Researcher: Which surface of the target does this nanobody cover?

Modeller: It covers helical faces and neighbouring loops and strands on the EIIB type-3 domain of the Staphylococcus aureus PTS system lactose-specific EIICB component. The structures and binding effects are all model predictions, so experiments might disagree.

Researcher: The target sequence is: QTNVLVLCAGGGTSGLLANALNKAAEEYHVPVKAAAGGYGAHMDIMKEYQLIILAPQVASNYEDIKQDTDRLGIKLAKTQGAEYIKLTRDGQAALDFVQQQFEN

The starting nanobody, numbered sequentially like the target, is: EVQLLESGGGEVQPGGSLRLSCAASGFTSSNKLISWYRQAPGKQREWVSIIMGSGIQNYAESVKGRFTISRDNAKNTLYLQMSSLRAEDTAVYYCARFGSSRDPTEPGPRRTYWGQGTLVTVKP

This is the structural model for those sequences.
Amino acid sequence: QTNVLVLCAGGGTSGLLANALNKAAEEYHVPVKAAAGGYGAHMDIMKEYQLIILAPQVASNYEDIKQDTDRLGIKLAKTQGAEYIKLTRDGQAALDFVQQQFEN
Amino acid sequence: EVQLLESGGGEVQPGGSLRLSCAASGFTSSNKLISWYRQAPGKQREWVSIIMGSGIQNYAESVKGRFTISRDNAKNTLYLQMSSLRAEDTAVYYCARFGSSRDPTEPGPRRTYWGQGTLVTVKP
């Protein structure tokens, strides 16, 4: 199972993408489980995940987080506002986004 | 043009084995969600297996422990190794790729791509 953590600034929008991913994963039998979390709190739990997705509000923290994710072998992606909204509304697109982070 | 070509089907005795192939062209299979499905005569098409880019796999309960999905990225090909075959496994087997409007390498609008299928017959 591929565990995915979606991080936001604490306003709750990471739950939208996590829910879209989990619903589509169940529908299409994709072994993905997504969770939502706030930036900062991730330091305690990030080892449990294979991919971290930054919501647009915390995308500027990409370089800071990348130091930790590179050290731990965790994939890291960031999103833009329009892209994020599209992913929350299209579970197949969201799953495809996750799949693409594991190229090779 | 995106294409999927299944091969490797045939007749086999109960308990036998077959390896199906799904050759992909027009796209890189390792960065797409590609699954195996099957359709028995008179029945709805059902999901069989999927492999993720991470290498993590999932299987329908009816085939778990008997079928193994794998991918050869150098050949852009997926495989389904079928073992301990039963009469219930008789079906046309398809590979399918689900498209997404997000994929910039996808020509045109989002669509699901299916292969032509390959027939597996497990003799009674």

What do Q57T, S100T and R111K do together?

Modeller: Binder Q57 in CDR2 grazes target P31. In CDR3, S100 rests against target A93 and D96, while R111 has no lasting contact. This design slightly underperforms the start in silico and is dropped. T100 adds contact with target Q92 and a hydrogen bond to D96, but binder G53 loses its backbone bond to target Q99. That loss may matter, though no substitution is isolated.

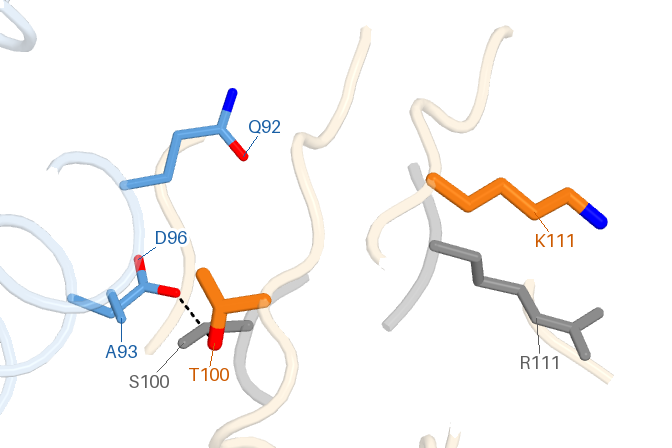
S100T and R111K are shown with target Q92, A93 and D96, with old side chains gray, new ones orange and target residues blue. Dashes in these pictures mark polar contacts in a single prediction; the discussion ignores those that don't recur across predictions.

Researcher: What about G99A?

Modeller: This CDR3 glycine only brushes target Q92. Predicted binding is about the same, so the start remains the incumbent. Alanine is equally peripheral, suggesting its methyl group finds little to grip.

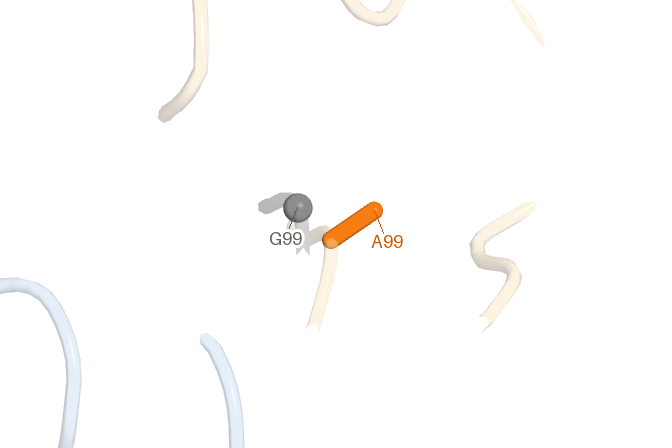
G99A is shown, with no target residue near enough to draw.

Researcher: And N31T, S54N and D103E?

Modeller: N31 in CDR1 lies against target E103, S54 in CDR2 meets target F102, and D103 in CDR3 has no stable partner. The combination is expected to enhance affinity and becomes the incumbent. T31 and N54 keep those contacts, and N54 adds a hydrogen bond to target T2, while the binder's new glutamate stays unengaged. A compact, neutral amide plausibly suits that spot, but the credit belongs to the set.

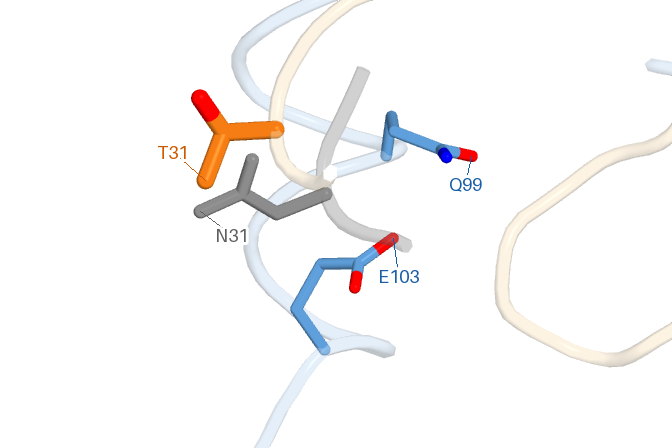
N31T is shown beside target Q99 and E103.

Researcher: How does T112Y fare?

Modeller: T112 in CDR3 makes no persistent contact. Predicted binding is slightly stronger, so the tyrosine is carried forward. It merely skims target Y28. Meanwhile, target D96 gains a backbone hydrogen bond from binder L33, and its salt bridge with binder K32 becomes simple packing. The benefit may be indirect.

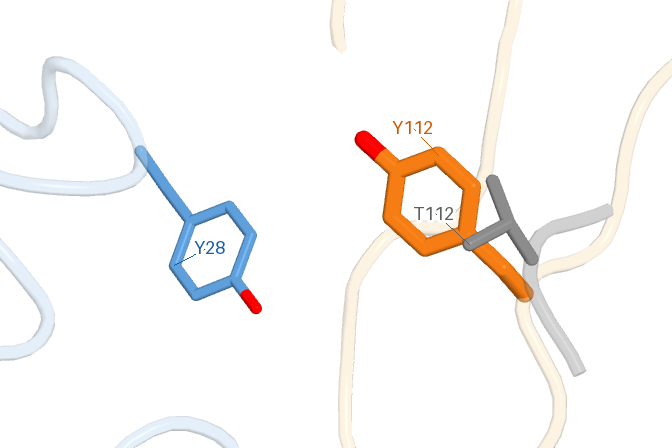
T112Y is shown near target Y28.

Researcher: What happens with G53F, S100T and R102T?

Modeller: G53 in CDR2 bonds through its backbone to target Q99; in this incumbent, CDR3's S100 and R102 have no regular partners. The set is predicted to be harmless, without gain, and is not kept. F53 retains the bond and reaches target F102 and E103, while both threonines touch target A93. Extra contact need not mean stronger predicted binding.

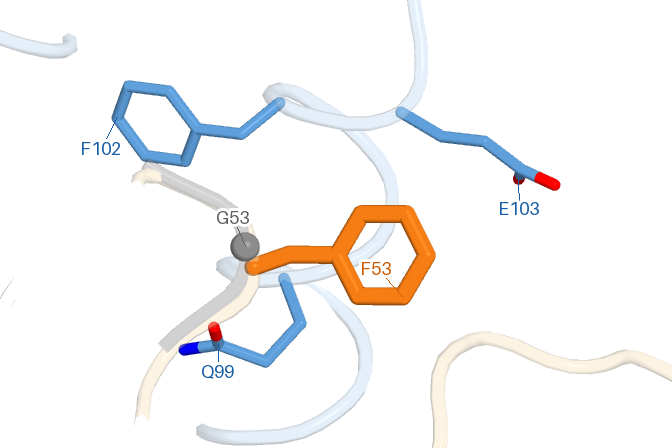
G53F is shown with target Q99, F102 and E103.

Researcher: And S30R?

Modeller: S30 in CDR1 makes a backbone hydrogen bond to target Q99. Predicted affinity hardly moves, and the incumbent stays. Arginine preserves the bond and adds a salt bridge to target E103, perhaps offset by the cost of immobilising a long, well-hydrated side chain.

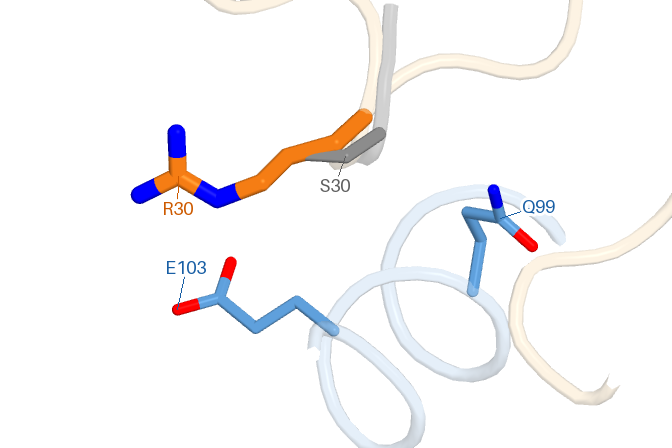
S30R is shown with target Q99 and E103.

Researcher: What does M52L do?

Modeller: M52 in CDR2 lies across target V30, P31 and V32. The design matches the incumbent in silico, so methionine stays. Leucine loses V32 but still covers the other two, suggesting that either hydrophobic side chain serves this nonpolar patch.

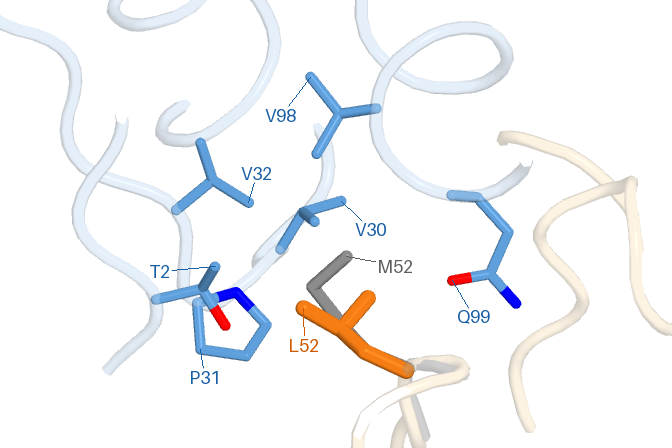
M52L is shown among target T2, V30, P31, V32, V98 and Q99.

Researcher: How about T28H, L33Y and G99R?

Modeller: In CDR1, T28 has no settled contact, while L33 nestles against target V30, L95 and Q99 and bonds through its backbone to D96. Binder G99 grazes target Q92. Predicted binding is far weaker, and the design is discarded. H28 remains unengaged, Y33 hydrogen-bonds to the backbone of target L95, and R99 makes a backbone bond to target Q92. However, the nanobody shifts position, losing the bond from its N58 to target H29 and the salt bridge from its R97 to target D96. Added bulk at 33 or 99 may displace it.

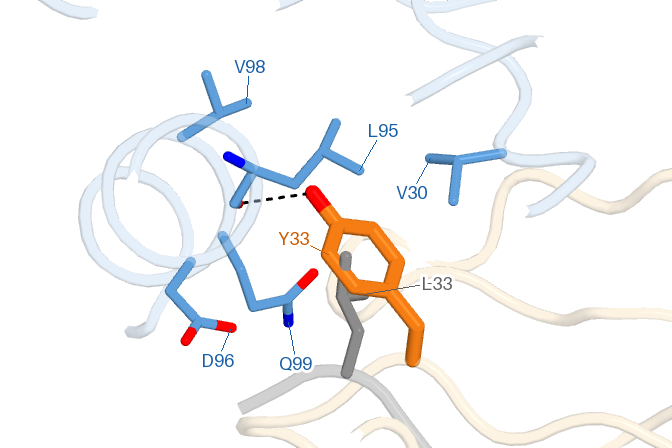
L33Y is shown with target V30, L95, D96, V98 and Q99.

Researcher: What about L33I, N54D and R102P?

Modeller: L33 holds the contacts just described, N54 engages target T2 and F102, and R102 has no steady partner. The trio is predicted to diminish binding and is dropped. I33 and D54 keep their predecessors' contacts, yet binder M52 loses target V32, and N58 again loses its bond to target H29. Altered branching, a new charge or proline's rigidity could each disturb the fit.

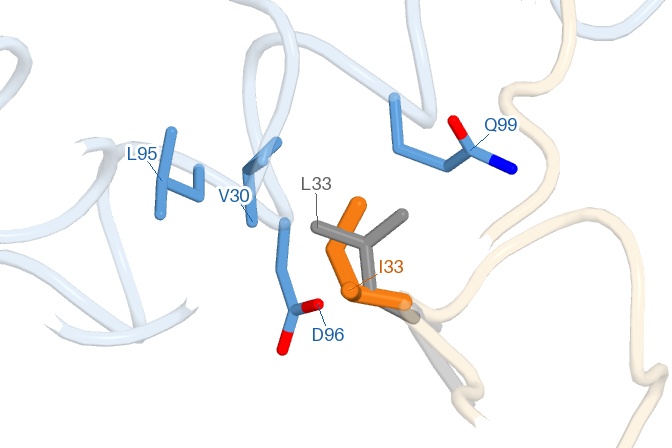
L33I is shown with target V30, L95, D96 and Q99.

Researcher: And I56Q?

Modeller: I56 in CDR2 sits against target Q1, T2 and P31. This design outperforms the incumbent in silico and replaces it. Glutamine still touches Q1 and P31 and adds a hydrogen bond to Q1's backbone, while binder M52 now reaches target T2. An amide probably suits this polar chain end because it offers a bond that isoleucine's side chain cannot.

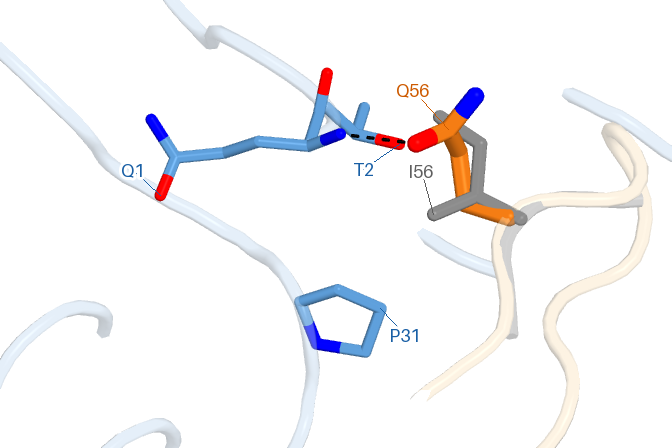
I56Q is shown with target Q1, T2 and P31.

Researcher: What follows from N54W?

Modeller: Binder N54 hydrogen-bonds to target T2 and leans on F102. Tryptophan is expected to reduce affinity sharply, so asparagine stays. W54 keeps both contacts and extends to target V32 and Q99, but binder L33 and I50 both lose target V30, and M52 loses target T2. The large ring seems to win its contacts at its neighbours' expense.

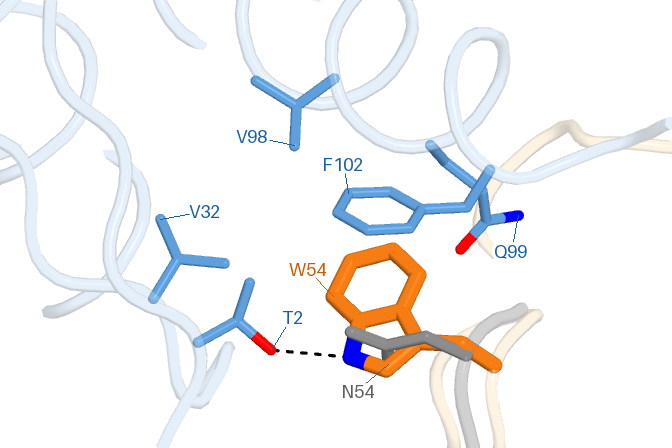
N54W is shown with target T2, V32, V98, Q99 and F102.

Researcher: How does F98L compare?

Modeller: F98 in CDR3 contacts target Y28, Q92, L95 and D96. Predicted binding is essentially unchanged, and the incumbent stands. Leucine retains all but D96, so hydrophobic coverage may matter more here than aromaticity.

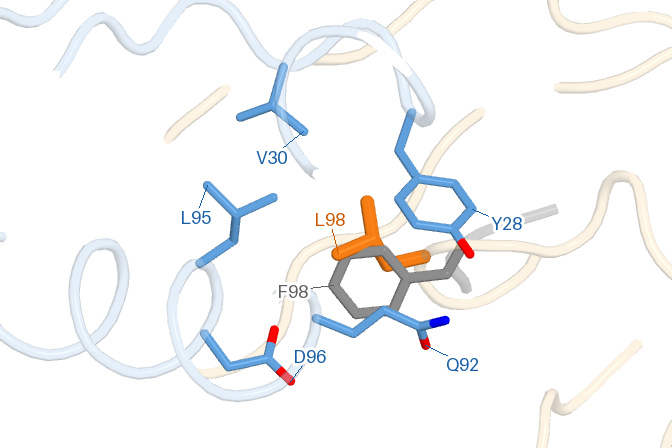
F98L is shown with target Y28, V30, Q92, L95 and D96.

Researcher: And K32R?

Modeller: K32 in CDR1 now lightly touches target D96 and Q99. The substitution is predicted to be harmful and is left out. R32 forms a salt bridge with D96, while binder R97 loses its own bridge and F98 its contact there. The new arginine probably competes for an acid that already has partners.

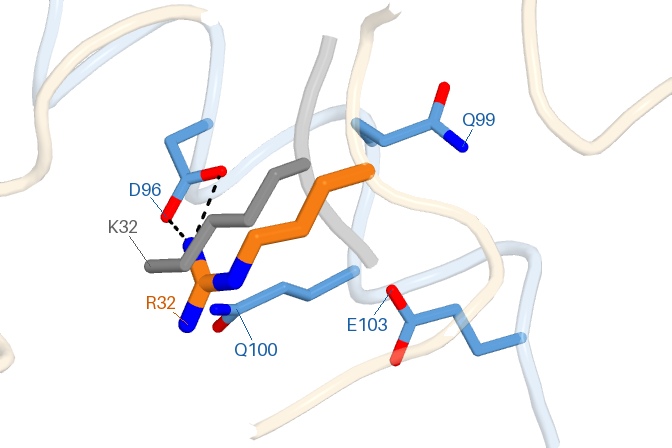
K32R is shown with target D96, Q99, Q100 and E103.

Researcher: What about G53F and S100T with R111K?

Modeller: Binder G53 has its backbone bond to target Q99, S100 is unengaged, and R111 now forms a salt bridge with target D90. The design is level with the incumbent in silico and is not adopted. F53 again reaches target F102 and E103, but neither T100 nor K111 holds a contact. The added packing and lost bridge may roughly cancel.

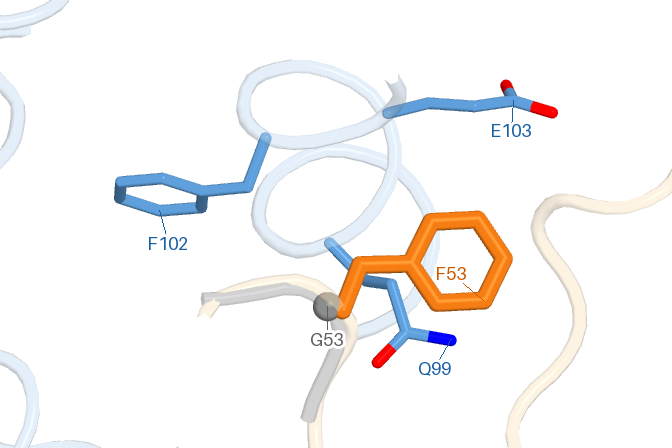
G53F is shown beside target Q99, F102 and E103.

Researcher: Which design is best overall?

Modeller: The one carrying N31T, S54N, I56Q, D103E and T112Y. Its predicted binding is far stronger than the start's, and its interface is confidently modelled.

Its sequence is: EVQLLESGGGEVQPGGSLRLSCAASGFTSSTKLISWYRQAPGKQREWVSIIMGNGQQNYAESVKGRFTISRDNAKNTLYLQMSSLRAEDTAVYYCARFGSSREPTEPGPRRYYWGQGTLVTVKP

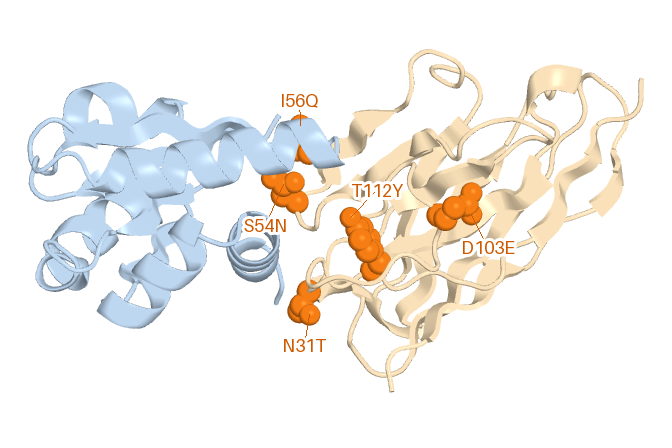
The whole final complex is shown with the target pale blue, the binder pale orange and side chains that differ from the start as orange spheres.

Researcher: What does this target want from a binder?

Modeller: The predictions favor a hydrophobic core with polar partners around it. Binder L33, I50 and M52 gather at target V30, while F98 covers target Y28 and L95; leucine is tolerated at 52 or 98. Neutral amides at binder 54, 56 and 58 bond to target T2 and the backbones of Q1 and H29, with Q56 the clearest individual gain. Binder S30 and G53 hold target Q99 through backbone bonds and accept larger side chains without benefit. Binder arginines 71, 97, 110 and 111 pair with target E103, D96, E27 and D90 respectively, and tyrosine at binder 112 is mildly favored.

The predictions disfavor tryptophan at binder 54 and a competing arginine at 32. They also lean toward keeping L33, although its replacements only appear alongside other substitutions. New contacts look worthwhile mainly when they leave the existing core and its polar anchors intact.